# Designing a minibinder against a cyanobacterial glyoxalase-like protein

A proline in a loop of the target offers a compact, nonpolar ring for binder side chains to gather around. The target is a glyoxalase-like domain-containing protein from Cyanophyceae, and the binder is a helical miniprotein of 94 residues. All structures and outcomes here are computed, and none has been checked by experiment.

Target sequence: MCVDVGAEIANDLIALGLREGTANIHPGQGTSNRRFFFHNAMLELLWVHDPEEAIADLTRPTHLWERWQNRQSECPFGICLRPTASGSNSMAFPHWTYQPVYLPEPLSIAMGTNSDILSEPLLFQTPFGQRSDQYSPDKAQPIKHPIGWREVTRVELIQPMTNSPSPALQAVLGTAQVSRRIGNHHGIALGFDGEQSGQHIDCRPGLPLIFSW

Starting binder sequence: SNVKEDLRKMLKRYAKSFANLLDDYEDLTDDQFEKLKKNQLEYVKMRFKRYADKNGDDYDDLLEDEDFQEIKSILENAKSEAELKEKMKEFYEQ

Co-folded model of the target and the binder:
Amino acid sequence: MCVDVGAEIANDLIALGLREGTANIHPGQGTSNRRFFFHNAMLELLWVHDPEEAIADLTRPTHLWERWQNRQSECPFGICLRPTASGSNSMAFPHWTYQPVYLPEPLSIAMGTNSDILSEPLLFQTPFGQRSDQYSPDKAQPIKHPIGWREVTRVELIQPMTNSPSPALQAVLGTAQVSRRIGNHHGIALGFDGEQSGQHIDCRPGLPLIFSW
Amino acid sequence: SNVKEDLRKMLKRYAKSFANLLDDYEDLTDDQFEKLKKNQLEYVKMRFKRYADKNGDDYDDLLEDEDFQEIKSILENAKSEAELKEKMKEFYEQ
């Protein structure tokens, strides 16, 4: 999720009852984040801190620079997928290989072929596939939140346009892990714990996020 | 105006960030670990080169900086991800 420099809006998530995890800077990519961890997923609030690294030849094909610059008018978020424990890397979305400076070869990131389509979410798969609740104790993150949200059980894209999805987005939607609906603005609806409480919070316009639980 | 302090602040931010980033990796092979260390040293050198060019400083002189030499030594000599993290933490906490 692309946000303003320093991710001050993360303080609103803390006020809602989320505990913040560790922040990262990605050397060579020019991006920084603040992160919130759930049992099975992580929410990343990301900004460009170093435009020179973001526009460098290695990083530019990700379009992270353009996506961050246009975060108010285009799609401000991405979806990172991990393989299931039973699968080979068989989640096939059309992709290209991104080799960031911060990952040693042969570790790489699979980037969707839609990376240059700013109206679609950035799609990618990291080389590590561990759930947050399975991290070793020395790497563990805060996954218990005062608000009580544990697992993400629904991810729904909200798109303002009716254009046919790119081949990469269509492949991700075909997995039934992510649904899509038409709305007035770009957004994501996240459902927690099977949404048994019937509650929701709409964080718009500050964050293009709707939480349901 | 204070080059030494600027470089120290940059290196402390780098060390803290890299220590956190190590927590995101699963276990690396020995070859991947050596490649990671090499790539990180080249990244720090690139940051120094950009600083030198922007401020009109001599790049080779900046590489003689005591804090840079300490980071270089950590990256060249650490034998495990755990040692890397520990040494980087010691660096940014001083």

That proline is Pro104, and the binder's Leu28, Gln32 and Leu36 all rest against it. Nearby, binder Tyr25 lies against target Leu103 and Phe128. The binder's first helix runs past target Ala23, Asn24 and Ile25, while its second reaches an acidic patch formed by Asp50, Glu52 and Glu53. Each variant carries one binder mutation and is compared with the template, meaning the best design so far.

## Around target Pro104 and Pro27

L28M is disfavored by the calculation. Leu28, in the loop after the binder's first helix, sits snugly against target Pro104, whereas methionine only grazes it. Both are hydrophobic, so the difference probably lies in shape.

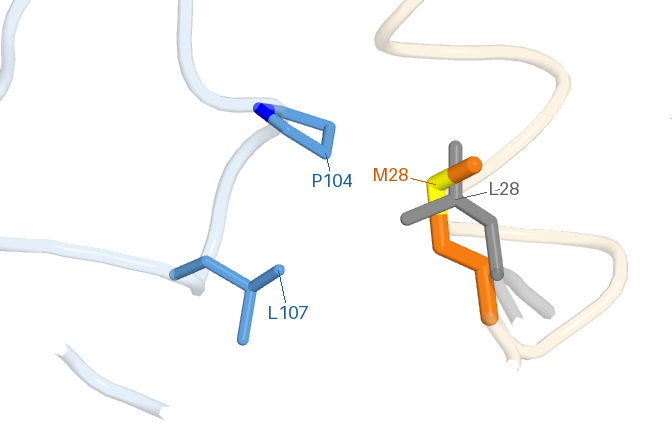
L28M near target Pro104 and Leu107, with the old side chain in gray, the new one in orange and target residues in blue. Only one of the repeated predictions is pictured each time, with dashes for its possible hydrogen bonds; the discussion ignores those that don't recur across predictions.

With Y43F, the variant is strongly disfavored. Tyr43, on the second helix, lies against target Pro27, Gly28 and Glu53 and hydrogen-bonds to Glu53. Phenylalanine keeps the ring but lacks the hydroxyl, and the complex can no longer be modelled reliably. This suggests that the hydrogen bond helps anchor the helix.

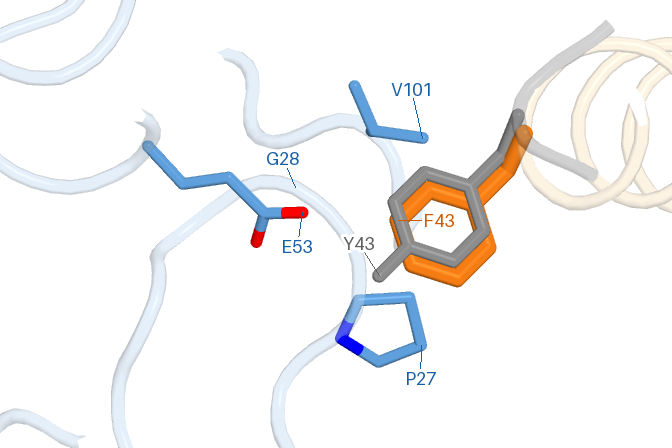
Y43F with target Pro27, Gly28, Glu53 and Val101.

The calculation disfavors L28Q. Glutamine keeps only a faint contact with target Pro104, and its polar amide is probably a poor substitute for leucine's methyl groups against a nonpolar ring.

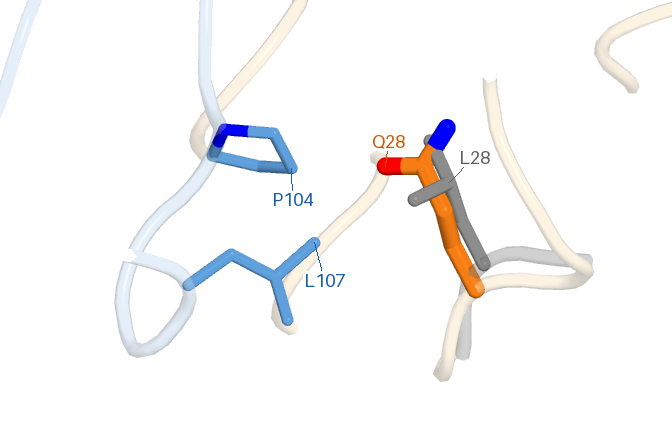
L28Q beside target Pro104 and Leu107.

L28R is heavily disfavored. Leucine's contact with target Pro104 gives way to an uncertain binding arrangement, so no new contacts can be described. A long, charged side chain plausibly fits this hydrophobic spot badly.

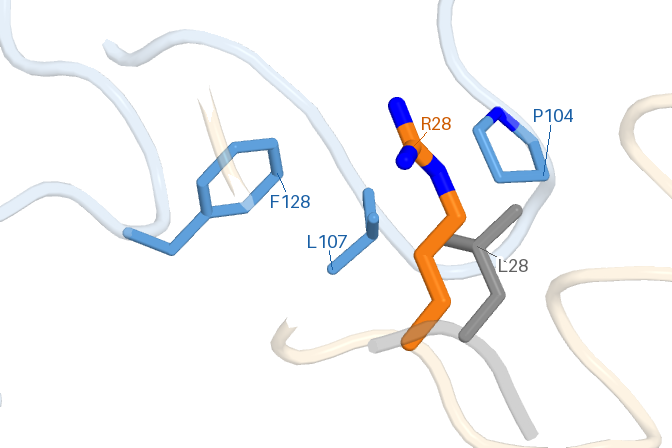
L28R with target Pro104, Leu107 and Phe128.

For L28V, the result is strongly disfavored. The shorter valine only brushes target Pro104 and Leu107. Binder Tyr25 gains contact with Pro104, but Gln32 loses it. Taken together, the mutations at position 28 suggest that hydrophobicity alone is insufficient, and that leucine's reach and branching both matter.

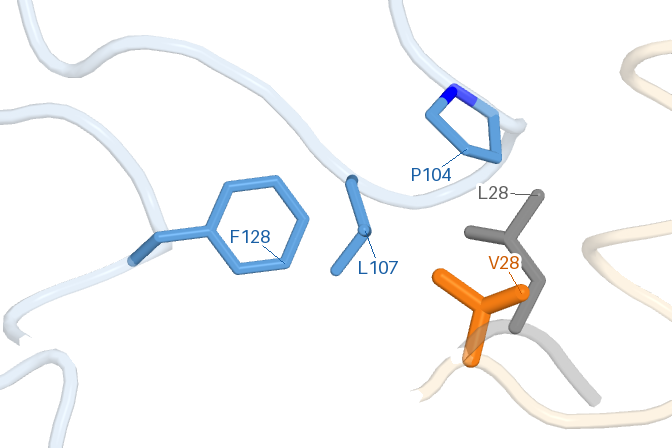
L28V near target Pro104, Leu107 and Phe128.

## The rim near target Ile25 and Lys139

R13I is favored by the calculation and becomes the template. Position 13, on the first helix, makes only glancing contact with target Ile25 as either arginine or isoleucine. A nonpolar side chain may suit that neighbor better, but the contacts do not explain the gain.

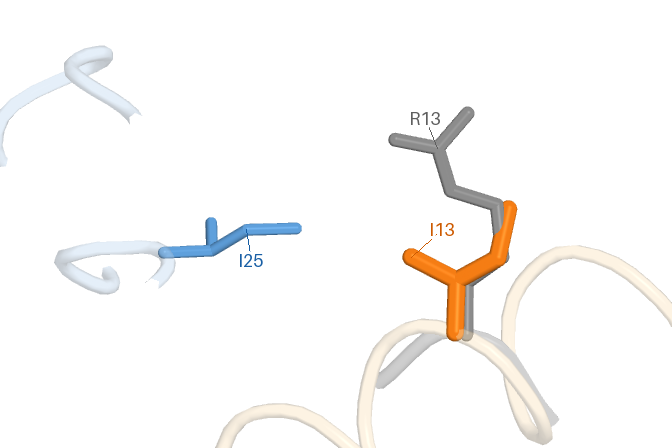
R13I beside target Ile25.

L22S, made with Ile13 now in place, is strongly disfavored. Leucine and serine alike have only marginal contact with target Lys139. Elsewhere, binder Arg47 gains a salt bridge to target Glu53, while binder Glu26 loses a hydrogen bond to the backbone of target Gln130. Leu22 may support the end of the first helix and the following loop, which a small polar residue would do less well.

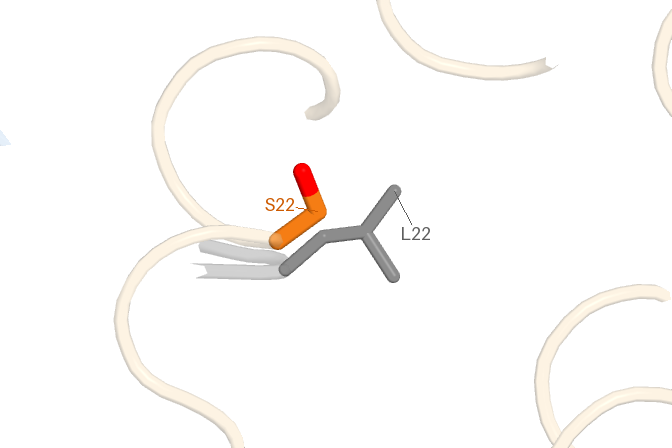
L22S, with no target residue close enough to be drawn.

The calculation disfavors E81S. Glu81, on the binder's fifth helix, is just within reach of target Lys139, while serine keeps no consistent contact with the target. The Glu26 hydrogen bond to Gln130 also disappears. A negative charge near the lysine may help even without a salt bridge.

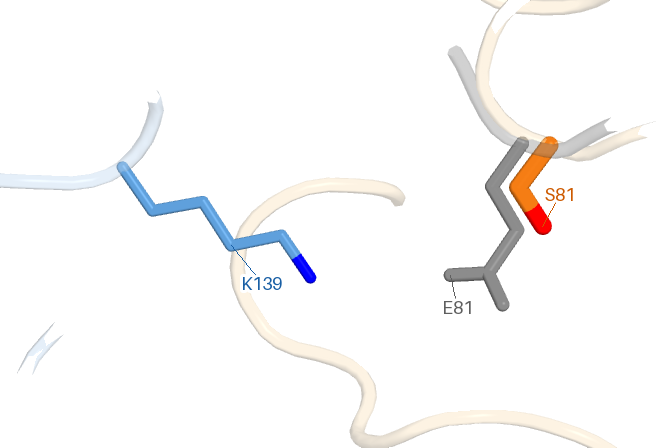
E81S near target Lys139.

N20D is disfavored. Asn20, on the first helix, hydrogen-bonds to the backbone of target Ala23, but aspartate merely skims Ala23 and Asn24. Binder Ser17 also loses its hydrogen bond to the backbone of target Ile25. Asparagine can donate a hydrogen bond and charged aspartate cannot, which may explain why such similar shapes fare differently.

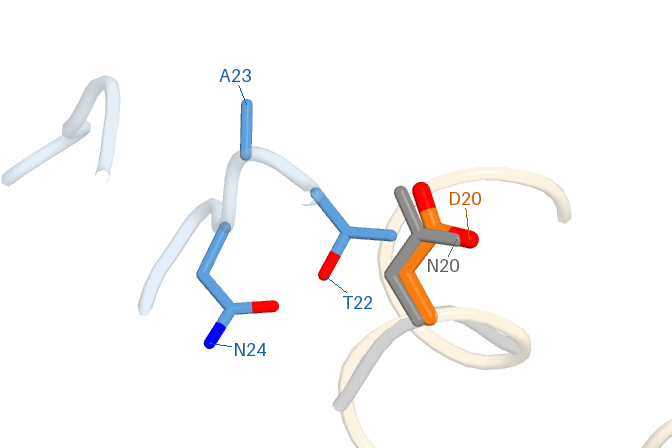
N20D with target Thr22, Ala23 and Asn24.

## The second helix and the fifth

Q32E is neither favored nor disfavored by the calculation, and the template keeps its glutamine. At this position on the second helix, both residues lie against target Pro104, Pro106 and Leu107. The contact seems to depend on the size and shape they share more than on charge.

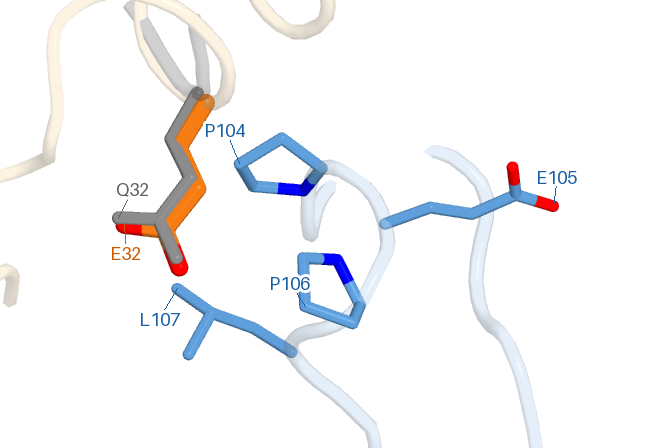
Q32E with target Pro104, Glu105, Pro106 and Leu107.

M46W comes out disfavored. Met46, farther along that helix, hardly reaches target Glu53, and tryptophan makes fuller contact with it. However, binder Arg50 loses its salt bridge to Glu53, and Ser17 loses its hydrogen bond to Ile25. The bulky ring appears to add contact at the expense of more useful polar interactions.

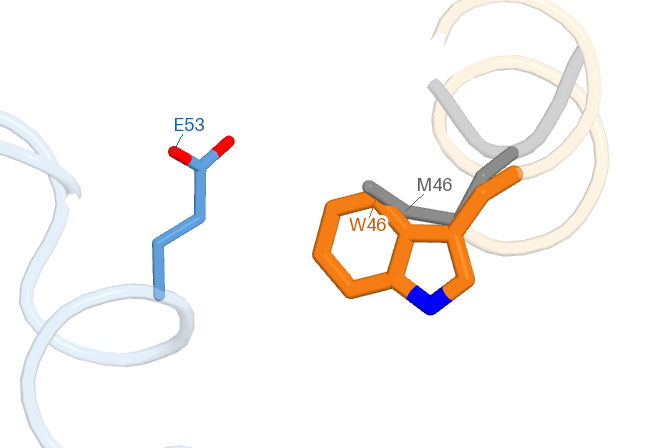
M46W beside target Glu53.

The calculation disfavors E81M. Glutamate's light contact with target Lys139 is gone, methionine finds no lasting partner on the target, and the Glu26 hydrogen bond to Gln130 is lost again. Since a short and a long neutral residue both fall behind, the charge is the likelier asset here.

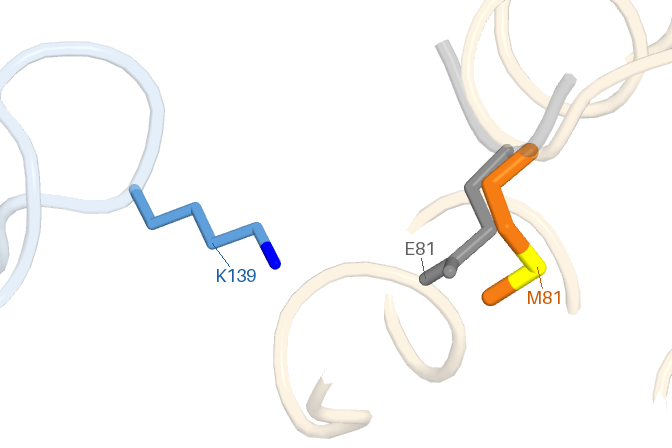
E81M near target Lys139.

With K85L, the variant is heavily disfavored. Lys85, on the fifth helix, hydrogen-bonds to the backbone of target Asp138, whereas leucine has no side-chain donor and makes no stable target contact. Binder Gln40 gains a hydrogen bond to the backbone of target Val101, but the Ser17 and Glu26 bonds to Ile25 and Gln130 go, as does the contact between binder Asp23 and target Lys139. Such scattered losses suggest that the lysine helps hold the whole binder in position.

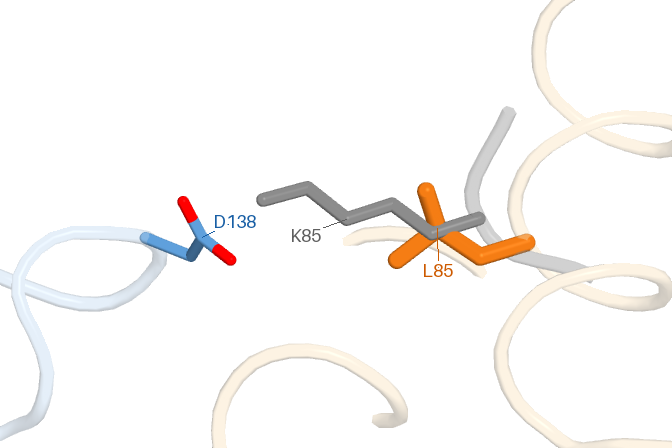
K85L beside target Asp138.

Q32W is strongly disfavored by the calculation. Tryptophan retains glutamine's contacts with target Pro106 and Leu107 but not with Pro104, and binder Leu28 loses its hold on Pro104 too. The Glu26 hydrogen bond to Gln130 and the Arg50 salt bridge to Glu53 also break. The large ring probably pushes the binder out of its close fit.

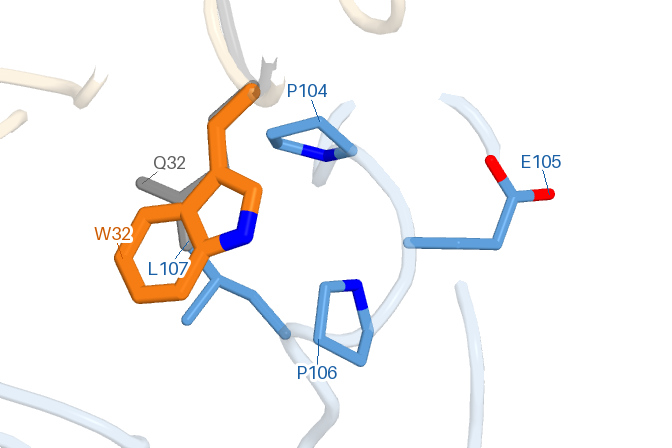
Q32W with target Pro104, Glu105, Pro106 and Leu107.

Q40L is strongly favored and becomes the template. Gln40, on the second helix, only grazes target Pro27, Val101 and Tyr102, and leucine has no persistent target contact. The gains lie elsewhere: binder Asn39 hydrogen-bonds to the backbone of target Val101, and binder Arg47 forms salt bridges with target Asp50 and Glu53, although Ser17 no longer nestles against Ile25. Leucine may stabilize the helix or let it settle better against the target, but that indirect effect is an inference.

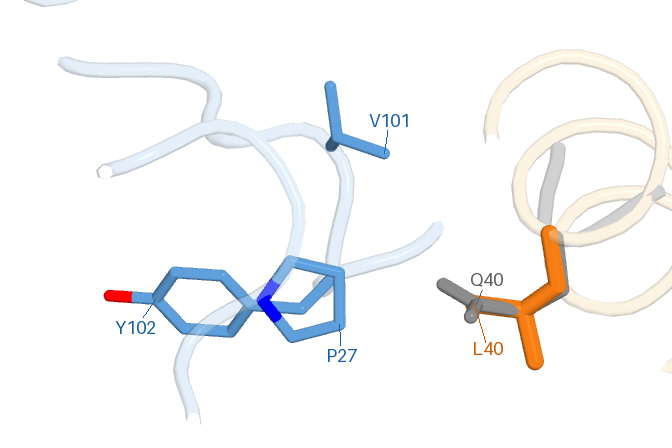
Q40L near target Pro27, Val101 and Tyr102.

## The whole interface

The best design carries R13I and Q40L. The calculation strongly favors it over the starting binder and models its interface with confidence.

Final binder sequence: SNVKEDLRKMLKIYAKSFANLLDDYEDLTDDQFEKLKKNLLEYVKMRFKRYADKNGDDYDDLLEDEDFQEIKSILENAKSEAELKEKMKEFYEQ

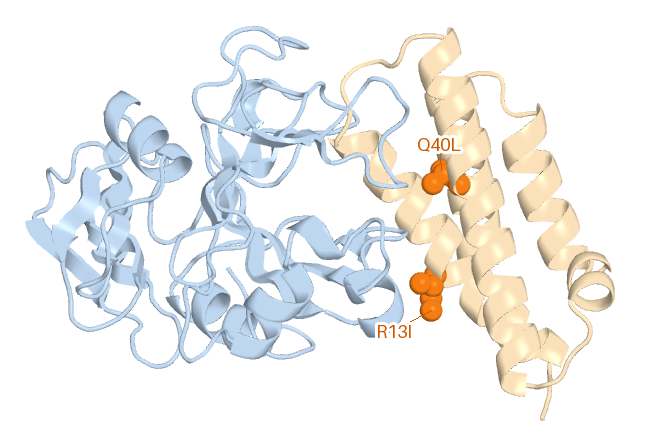
The final complex, with the target in pale blue, the binder in pale orange and side chains that differ from the start as orange spheres.

Around target Pro104, the predictions favor a close fit: leucine at binder position 28 and a medium-sized glutamine or glutamate at 32. Toward the acidic patch, they favor Tyr43 with its hydroxyl bonded to Glu53, alongside salt bridges from Arg47 and Arg50. Donors to the target backbone are preferred at Asn20 and Lys85. Binder Asp24, paired with target Arg35, and Tyr25, against target Leu103 and Phe128, also carry the modelled interface, though neither is varied here.

At the margins, the predictions favor isoleucine at 13, leucine at 22 and 40, and glutamate at 81, even though these residues make little direct contact. They argue against tryptophan at 32 or 46, against changing the shape or polarity of Leu28, and against removing the hydrogen-bonding groups at 20, 43 and 85.